# Side-chain replacements in a nanobody directed at a winged helix-turn-helix regulator

The target is a winged helix-turn-helix transcriptional regulator from Bacillales, possibly a single domain of the full protein.

Target sequence: IAYTQNILSGRYKNLIIWYLKNSDKRFTAIQKFLSNVSQGSLTKQLRELENDGIINRHVYAEVPPKVVYSLTEKGKALLPILDMMEAFGRQYGDES

The binder is a nanobody (VHH), numbered sequentially along its chain rather than by an antibody scheme.

Starting sequence: QVQLQESGGGSVQAGGSLTLSCAASGYSISDYFVGWFRQAPGKENEGVAAISSGNGPTTYADSVKGRFTISRDNAKDTVYLRMNSLKPEDTAIYYCASWRILRGLGPVDVYWGQGTQVTVSS

The predicted pose of the binder on its target:
Amino acid sequence: IAYTQNILSGRYKNLIIWYLKNSDKRFTAIQKFLSNVSQGSLTKQLRELENDGIINRHVYAEVPPKVVYSLTEKGKALLPILDMMEAFGRQYGDES
Amino acid sequence: QVQLQESGGGSVQAGGSLTLSCAASGYSISDYFVGWFRQAPGKENEGVAAISSGNGPTTYADSVKGRFTISRDNAKDTVYLRMNSLKPEDTAIYYCASWRILRGLGPVDVYWGQGTQVTVSS
């Protein structure tokens, strides 16, 4: 585990935000991306992000229902901050 | 109650200088990371410079290294961005933001300012 992640990043929430950077994702895709997260834990994390206004949850009326997540404008605003924190980690955690 | 307020924006000719200020009210800025970000029309918000809590280290985007300097005055709860050798490409709305890092979590207590326009004419 990189030195930076113990100081600068949250666990699943920051990874979820980063994963949504390029495209909207289904619940199952996010779960696969995180690999060791339980369905209950992921559901909780996504609901907290939704309640904080960071992601949108879209439910499409089909059989079975399709649930898709996207970043809000507030969520997109966190991306530059997350990038900045990664730069701190690279600059001050890199012994080169 | 909790606010960040940018000031110091304006118009300047290429090669000129400006200093932006980011003043916090309702909290002690010294406990926070502070960053400057900018958004040009049609572009994504990008990080420009940031300074760690206290009097900690700084980081800069490659595009501004050597030209921009971030500093803080914790007694005044204010962070500055001194911008030298300005280019038309630096034209944007500049925002400051503050955040804390909780161990094991990402950025928390995130506050954004309203933005200040910087226009650099050729």
């Amino acid at each position: 585990i990189a030195y930076t992640q113990n100081i600068l990043s949250g666990r699943y929430k920051n990874l979820i935000i980063w994963y949504l950077k390029n495209s909207d994702k289904r619940f199952t895709a996010i779960q696969k991306f995180l690999s060791n997260v339980s369905q209950g834990s992921l559901t909780k994390q996504l609901r907290e992000l939704e309640n904080d206004g960071i992601i949108n949850r879209h439910v499409y009326a089909e059989v079975p229902p399709k649930v898709v997540y996207s970043l809000t404008e507030k969520g997109k605003a966190l991306l530059p901050i997350l990038d900045m924190m990664e730069a701190f980690g690279r600059q001050y955690g890199d012994e080169s | 109650q909790v606010q960040l307020q940018e000031s110091g924006g304006g118009s300047v000719q290429a090669g000129g200088s400006l200093t932006l200020s980011c003043a916090a009210s309702g909290y002690s800025i010294s406990d926070y990371f502070v960053g400057w970000f900018r958004q040009a029309p049609g572009k994504e918000n990008e990080g420009v410079a940031a300074i760690s809590s206290g009097n900690g280290p700084t980081t800069y985007a490659d595009s501004v290294k050597g030209r921009f300097t971030i500093s803080r005055d914790n007694a005044k709860d204010t962070v500055y961005l001194r911008m030298n050798s300005l280019k038309p490409e630096d034209t944007a709305i500049y925002y400051c933001a503050s955040w804390r890092i909780l161990r094991g979590l990402g950025p928390v207590d995130v506050y954004w300012g309203q933005g200040t326009q910087v226009t650099v004419s050729s």

The initial site is a largely hydrophobic helical surface between the target's Ala77 and Tyr92. The nanobody's CDR3 and framework cover the end around Ile81, while CDR1 and CDR2 meet the end around Phe88. Each round modifies the best design so far, called the parent. All structures and binding outcomes here are predictions, with no measurements behind them.

## Round 1: Trp99Phe, Ile101Val and Gly106Thr

All three positions lie in CDR3. Trp99 rests on the target's Ile81, Met84 and Met85, Ile101 meets Met85, and Gly106 has no persistent contact. The combination is predicted to be tolerated without gain, so the parent stays. In a shifted pose, Phe99 retains only Ile81, Val101 still reaches Met85, and Thr106 grazes the target's Gly10, Lys13 and Asn14. Losses and gains may offset each other.

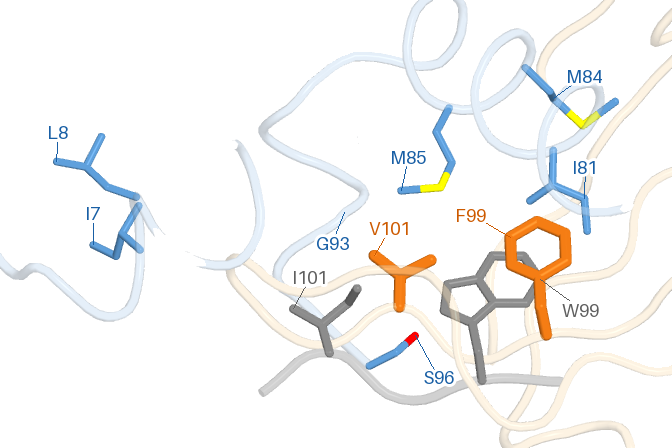
Trp99Phe and Ile101Val near the target's Ile81, Met84 and Met85, with old side chains gray, new ones orange and target residues blue. Throughout, dashed lines are the polar contacts of just the one model drawn; the text follows the consensus of the predictions, so the two can differ.

## Round 2: Gly106Phe

CDR3's Gly106, which has no side chain and no steady partner, receives an aromatic ring. The modelled interface improves, and this design becomes the parent. The pose adjusts, and Phe106 lies against the target's Lys13, Ile17, Ile54 and Leu78. The ring probably buries a previously unused hydrophobic patch, formed by aliphatic residues and the hydrocarbon stem of the lysine.

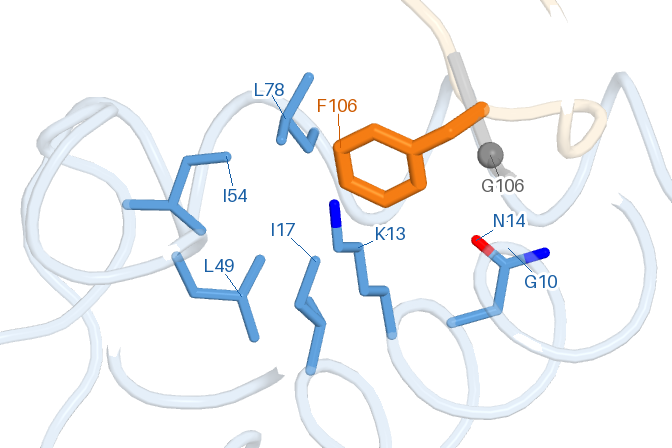
Gly106Phe with the target's Lys13, Ile17, Ile54 and Leu78.

## Round 3: Leu105Tyr

The neighbouring Leu105 only brushes the target's Ile7, Arg11, Asn14 and Met85. Tyrosine is predicted to be tolerated, with no advantage over the parent, which is retained. Tyr105 forms a backbone hydrogen bond with Asn14, but its ring finds no firm packing, which may explain why the added bulk achieves little.

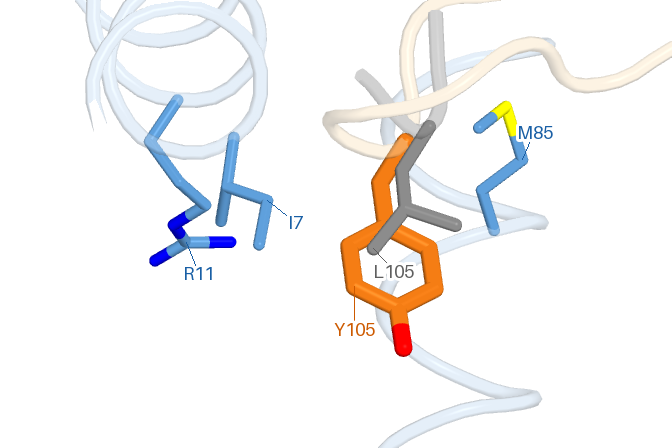
Leu105Tyr near the target's Ile7, Arg11 and Met85.

## Round 4: Leu105Phe, Phe106Asp and Val108Thr

In the parent's CDR3, Leu105 makes glancing contacts, Phe106 covers the patch around the target's Ile17, and Val108 has no steady partner. The modelled interface deteriorates, and the set is discarded. Asp106 holds no lasting contact, Phe105 settles on the target's Ile81, Leu82 and Met85, and Thr108 meets Asp52. The binder's Pro107 leaves the surface now under Phe105 for Ile54 and Leu78. A carboxylate is poorly suited to a hydrophobic patch and is a likely cause, although it is not tested alone.

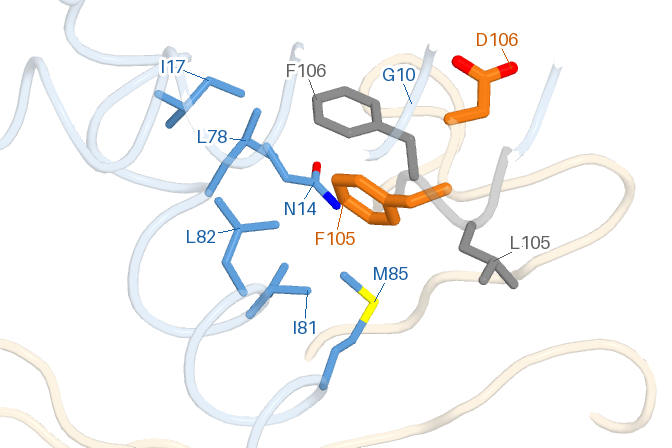
Leu105Phe and Phe106Asp with the target's Ile17, Leu78, Ile81, Leu82 and Met85.

## Round 5: Asp31Gly, Pro57Arg and Ile101Val

Asp31 in CDR1 has no steady target contact, Pro57 in CDR2 leans on the target's Tyr92, and Ile101 in CDR3 touches Met85. Together the replacements are predicted to be advantageous, and all three pass into the new parent. Arg57 keeps the Tyr92 contact and adds a salt bridge to the target's Glu95. Val101 preserves the Met85 contact, Gly31 remains unengaged, and the binder's Leu105 gains a backbone hydrogen bond to Asn14. The charge pair is an attractive explanation, but the credit belongs to the set.

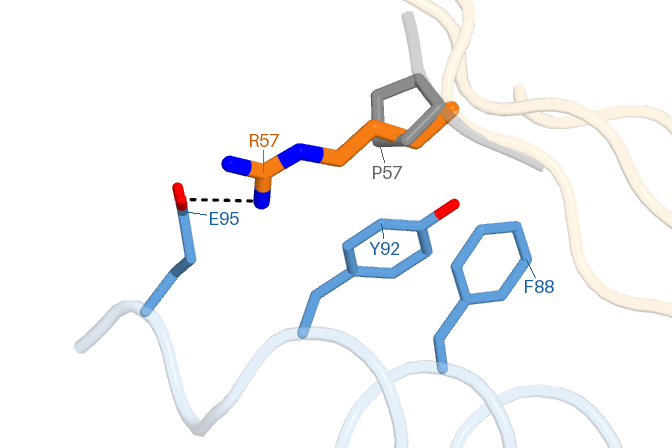
Pro57Arg with the target's Phe88, Tyr92 and Glu95.

## Round 6: Phe33Trp, Trp99Phe and Pro107Val

Phe33 in CDR1 sits against the target's Phe88. In CDR3, Trp99 spans Ile81, Met84 and Met85, and Pro107 covers Ile81, Leu82 and Met85. This set is predicted to be damaging and is dropped. Trp33 extends to the target's Met85 and Ser96, but Phe99 loses Met84 and Val107 loses Met85. Among other rearrangements, the binder's Val101 leaves Met85 and Phe106 leaves Ile17. A smaller ring and the loss of proline's rigidity may together loosen the fit of CDR3.

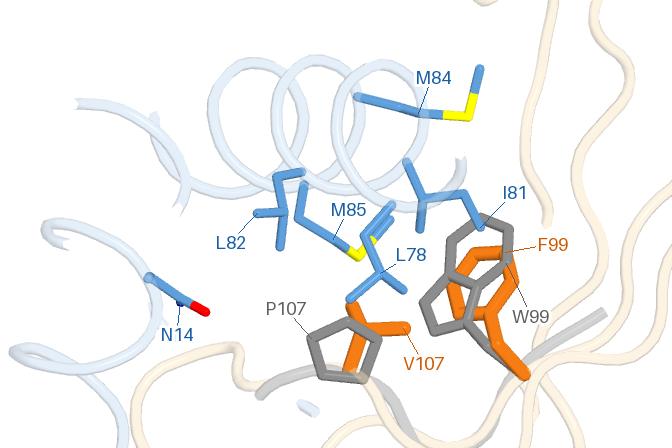
Pro107Val and Trp99Phe against the target's Ile81, Leu82, Met84 and Met85.

## Round 7: Phe33Trp

Here only Phe33, the CDR1 partner of the target's Phe88, is enlarged. The modelled interface is essentially unchanged in quality, and the parent stands. Trp33 reaches both Met85 and Phe88, and the binder's Arg57 gains Phe88. However, its Phe37 and Trp99 release Met84, and Ala50 releases Phe88. The indole seems to redistribute packing without adding to it.

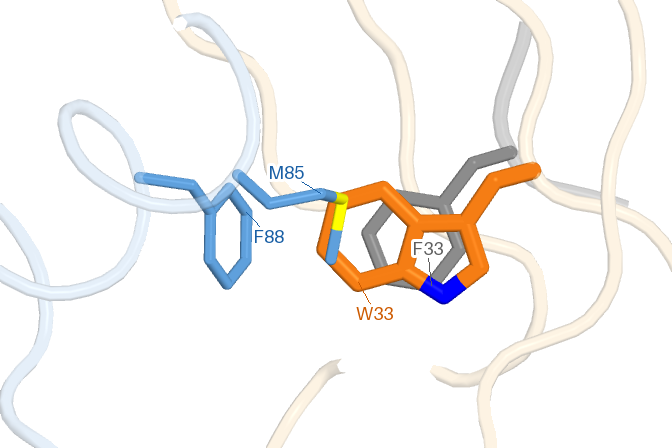
Phe33Trp beside the target's Met85 and Phe88.

## Round 8: Phe33Trp, Trp99Phe and Arg103Lys

The parent's Phe33 contacts the target's Phe88, Trp99 covers Ile81 and both nearby methionines, and Arg103 in CDR3 lies on Tyr3. Predicted binding suffers, so the damaging set is rejected. Trp33 keeps Phe88, Phe99 again misses Met84, and Lys103 merely skims the target's Asn6 and Ile7. The binder's Leu105 also loses its hydrogen bond. Since Trp33 alone is tolerated, suspicion falls on the other two replacements or their combination with it, though Phe99 was accommodated in round 1.

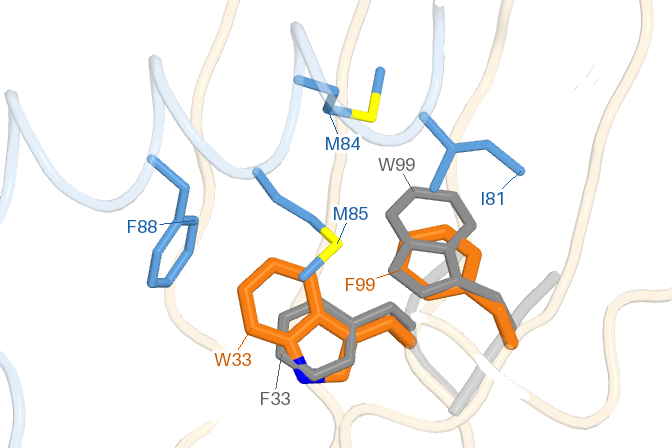
Trp99Phe and Phe33Trp with the target's Ile81, Met84, Met85 and Phe88.

## Round 9: Ser52Asn, Val101Tyr and Leu105Ile

Ser52 in CDR2 lightly touches the target's Phe88, while in CDR3 Val101 meets Met85 and the Leu105 backbone bonds to Asn14. The modelled interface deteriorates sharply, and the parent is kept. Asn52 has no stable partner, Tyr101 stays on Met85, and Ile105 exchanges the hydrogen bond for contact with Gly10 and Arg11. The binder's Phe33, Arg57 and Thr58 lose the target's Phe88, Tyr92 and Gln91, respectively. Added bulk at 52 or 101 may pry this end of the interface away.

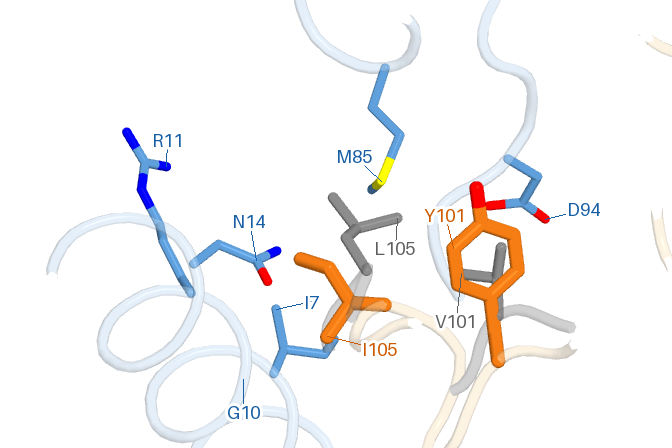
Leu105Ile and Val101Tyr near the target's Gly10, Arg11, Asn14 and Met85.

## Round 10: Val101Asn, Arg103Tyr and Val110Ile

These CDR3 residues contact the target's Met85, Tyr3 and Ile81, respectively. Their joint replacement is predicted to be severely damaging and is not retained. The nanobody adopts a different pose, with Asn101 on the target's Gly89, Ile110 on Leu8 and Met85, and Tyr103 unengaged. A polar amide may be a poor partner for methionine, but so large a rearrangement obscures the cause.

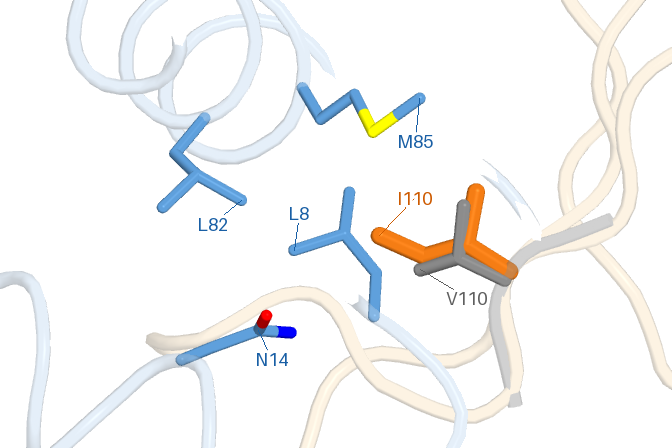
Val110Ile with the target's Leu8, Leu82 and Met85, the old binder laid onto the new pose.

## Round 11: Trp99Leu, Gly104Ala and Phe106Gln

Within CDR3, Trp99 covers the target's Ile81, Met84 and Met85, and Phe106 now covers Lys13, Ile17 and Ile54. Gly104 passes close to Asn6, Ile7, Gly10 and Arg11. The modelled interface deteriorates drastically, and the variant is abandoned. No reliable pose emerges, so new contacts cannot be assigned. Removing two aromatic anchors at once is a plausible cause.

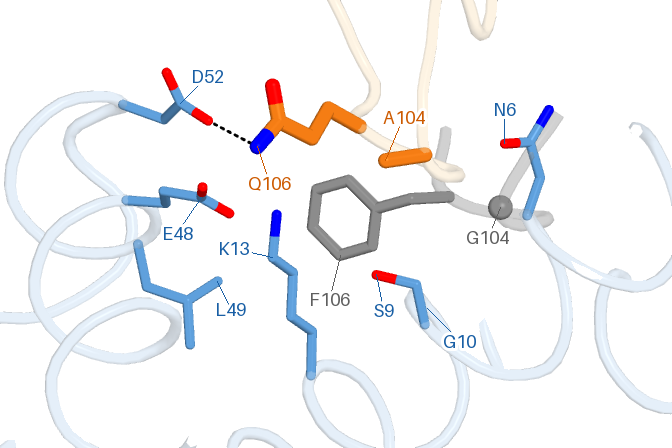
Phe106Gln and Gly104Ala, drawn with the target's Asn6, Gly10, Lys13 and Leu49.

## Round 12: Arg57Ile, Gly104Trp and Phe106Val

CDR2's Arg57 engages the target's Tyr92 and Glu95, while in CDR3 Gly104 skirts the helix bearing Ile7 and Phe106 occupies the Ile17 patch. The set is predicted to be highly damaging, leaving the parent in place. Ile57 keeps Tyr92 but cannot form the salt bridge, and Val106 reaches only the target's Gly10. Trp104 gains Tyr3, Asn6 and Ile7, which apparently cannot offset the losses and may itself crowd the loop.

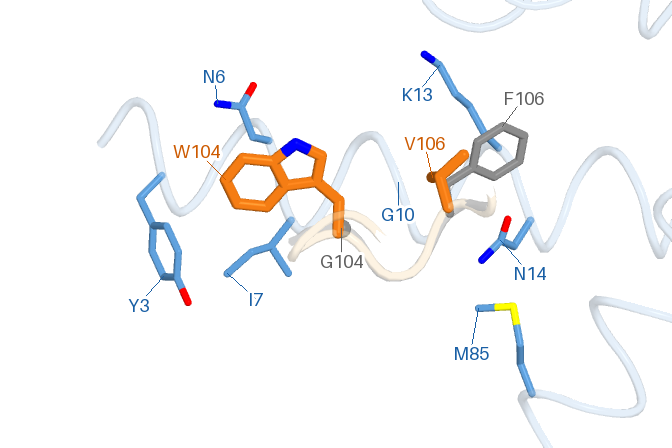
Phe106Val and Gly104Trp near the target's Tyr3, Asn6, Ile7 and Gly10.

## Round 13: Arg57Ser, Ala97Leu and Gly104Ala

Arg57 pairs with the target's Glu95 and rests on Tyr92. Ala97, at the base of CDR3, grazes Ile81, and Gly104 lies loosely along the Ile7 helix. Again the modelled interface deteriorates greatly, and nothing is carried forward. The nanobody cannot be placed with confidence, so contacts offer no explanation. Serine removes the charge, and the other replacements add bulk where room may be scarce.

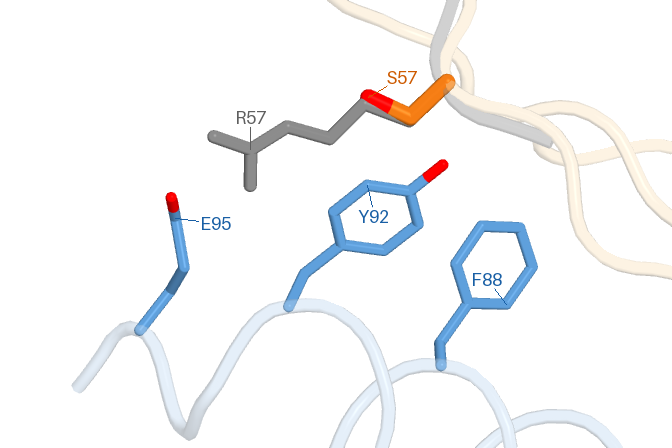
Arg57Ser with the target's Phe88, Tyr92 and Glu95, the variant laid onto the parent's pose.

## Round 14: Phe106Ser

Only Phe106 changes, the CDR3 ring that contacts the target's Lys13, Ile17 and Ile54. Serine is predicted to be severely damaging, so phenylalanine stays. The pose shifts, leaving Ser106 in faint contact with the target's Leu15 and Trp18. With round 2, this isolates the value of the ring, which probably holds the loop on a patch that a small polar group cannot cover.

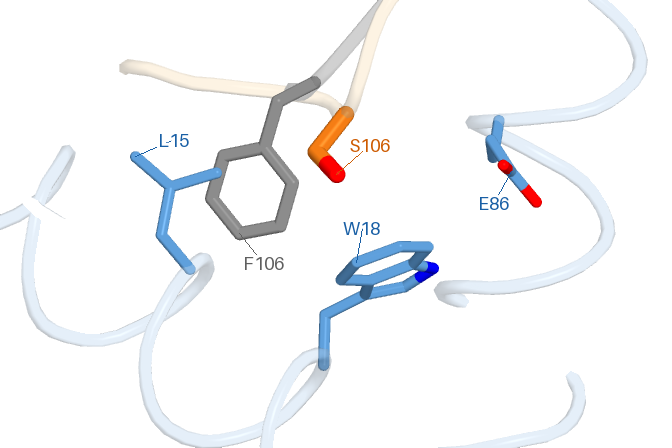
Phe106Ser near the target's Leu15 and Trp18, the old binder laid onto the new pose.

## Round 15: Ile51Thr, Arg57Gly and Leu105Ile

In CDR2, Ile51 brushes the target's Phe88 and Arg57 holds Tyr92 and Glu95, while CDR3's Leu105 bonds to Asn14. The modelled interface deteriorates, and the parent remains. Thr51 still brushes Phe88, but Gly57 only grazes Phe88 and Tyr92. Ile105 packs against the target's Ile7, Gly10 and Arg11 without the hydrogen bond, and the binder's Arg103 gains Asn6. The lost polar interactions probably outweigh this new packing.

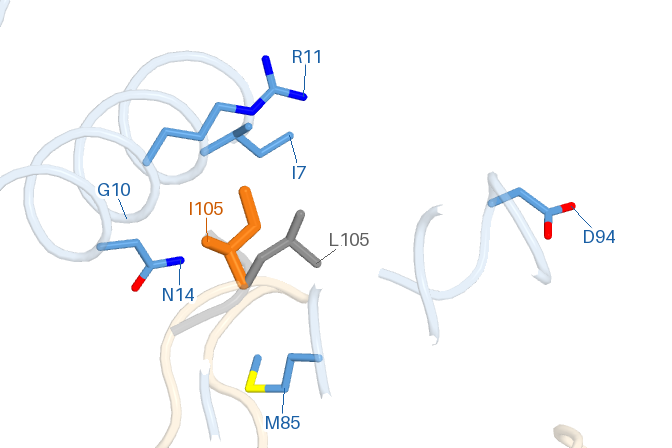
Leu105Ile with the target's Ile7, Gly10, Arg11 and Asn14.

## Round 16: Leu105Phe

Leu105 in CDR3 engages the target's Asn14 through a backbone hydrogen bond. Phenylalanine is predicted to be tolerated but brings no benefit, and leucine is kept. The bond persists, as it can with tyrosine. Both isoleucine variants lack it, hinting that branching next to the backbone matters more here than size.

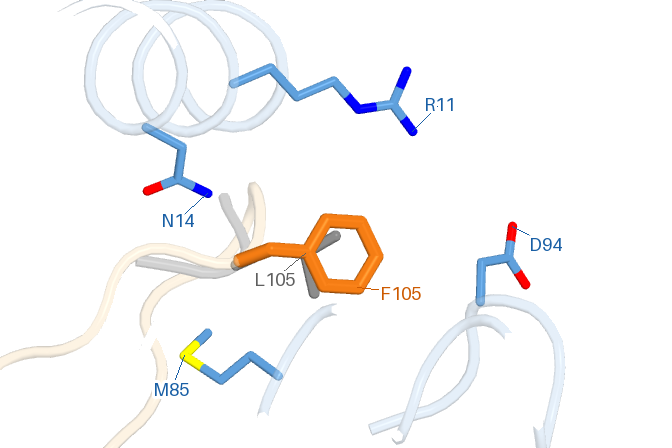
Leu105Phe near the target's Arg11, Asn14 and Met85.

## Round 17: Phe33His, Gly104Asn and Leu105Thr

Phe33 meets the target's Phe88, Gly104 skims the Ile7 helix, and Leu105 bonds to Asn14. These polar replacements are predicted to be strongly damaging and are discarded. In a displaced pose, His33 and Thr105 have no steady partners, and Asn104 just reaches the target's Asp94. The binder's Thr58 loses its backbone hydrogen bonds to Gln91 and Tyr92, and Thr59 leaves Met84. Simultaneous weakening of CDR1 and CDR3 may allow the slip.

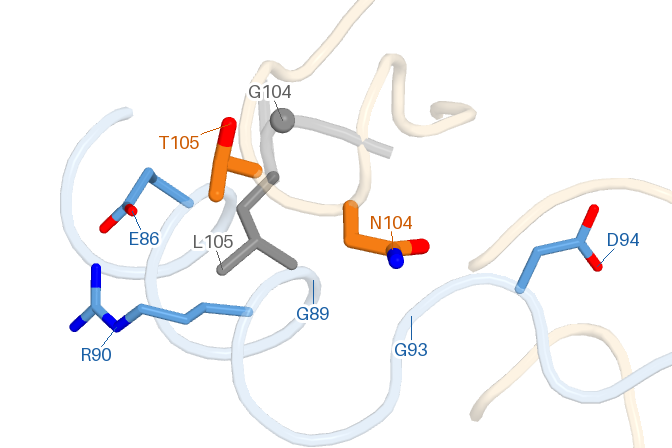
Leu105Thr and Gly104Asn near the target's Arg90, Gly93 and Asp94, the old binder laid onto the new pose.

## Round 18: Asn55Arg

Asn55 in CDR2 makes no lasting contact with the target. The modelled interface neither improves nor deteriorates appreciably, so the parent is retained. Arg55 is equally unengaged, suggesting that added positive charge is of little use without a partner in reach.

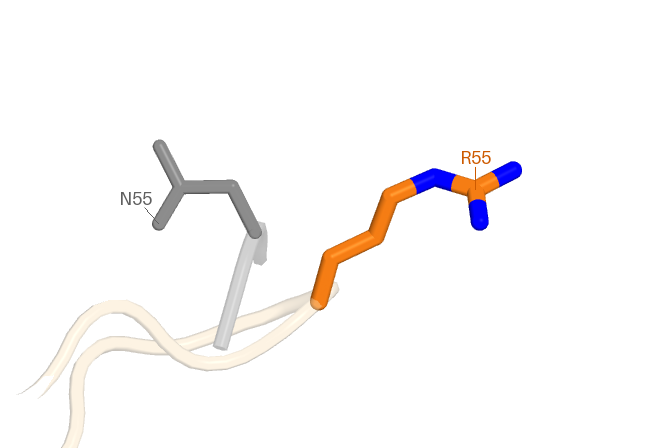
Asn55Arg, with no target residue close enough to be drawn.

## Round 19: Phe33Val, Val101Met and Gly104Arg

Phe33 and Val101 rest on the target's Phe88 and Met85, respectively, and Gly104 lies near the Ile7 helix. The modelled interface deteriorates steeply, and the set is rejected. As the pose shifts, Val33 loses contact, Met101 moves to the target's Gly89, and Arg104 grazes Arg90. The hydrogen bonds from the binder's Thr58 and Thr59 to the Gln91–Tyr92 segment disappear. Loss of the ring at 33 and crowding at 104 could both contribute.

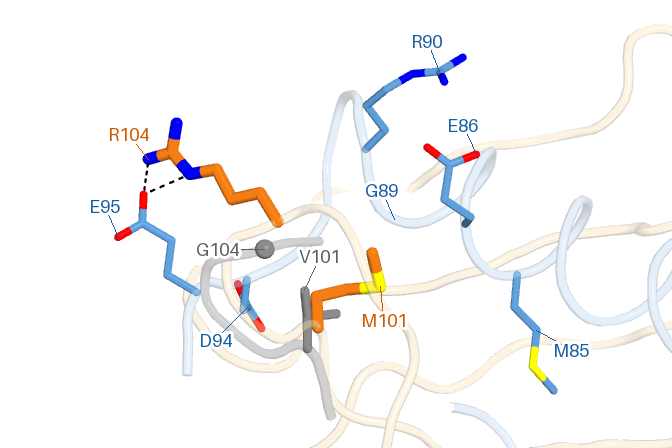
Val101Met and Gly104Arg near the target's Met85, Gly89 and Arg90, the old binder laid onto the new pose.

## The final design and what the target favors

The best design is that of round 5, carrying Asp31Gly, Pro57Arg, Ile101Val and Gly106Phe. It is predicted to bind far better than the starting nanobody, with moderate confidence in the modelled interface.

Final sequence: QVQLQESGGGSVQAGGSLTLSCAASGYSISGYFVGWFRQAPGKENEGVAAISSGNGRTTYADSVKGRFTISRDNAKDTVYLRMNSLKPEDTAIYYCASWRVLRGLFPVDVYWGQGTQVTVSS

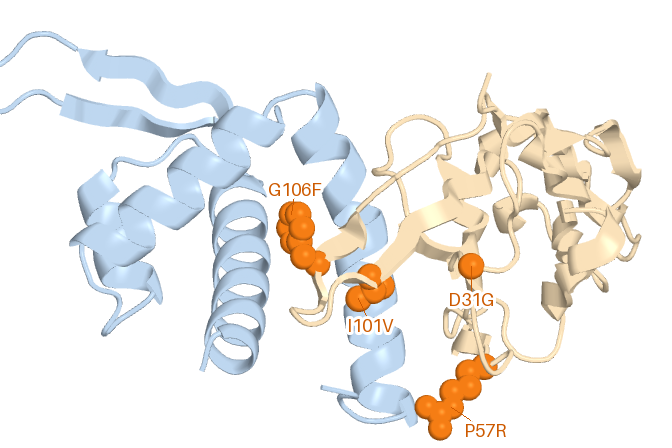
The final complex, with the target pale blue, the binder pale orange and side chains that differ from the start as orange spheres.

The predictions favor broad hydrophobic coverage of the target's helix from Pro80 to Phe88, supplied by the binder's Phe37, Ala50, Trp99, Pro107, Val110 and Trp112. A compact aliphatic residue suits position 101, and phenylalanine or tryptophan suits position 33, opposite the target's Phe88. The best-supported preference is for phenylalanine at 106, against the target's Lys13, Ile17 and Ile54.

Polar interactions border this core. The favored design pairs Arg57 with the target's Glu95, bonds Thr58 to Gln91 and Tyr92, and bonds Thr59 to Gln91. Position 105 accepts leucine, phenylalanine or tyrosine, each compatible with the backbone bond to the target's Asn14.

The predictions argue most directly against a small polar residue at 106. They also discourage replacing Gly104 or Arg57, shrinking the rings at 33 and 99, and placing β-branched residues at 105, although these cautions rest on combined replacements and are less certain.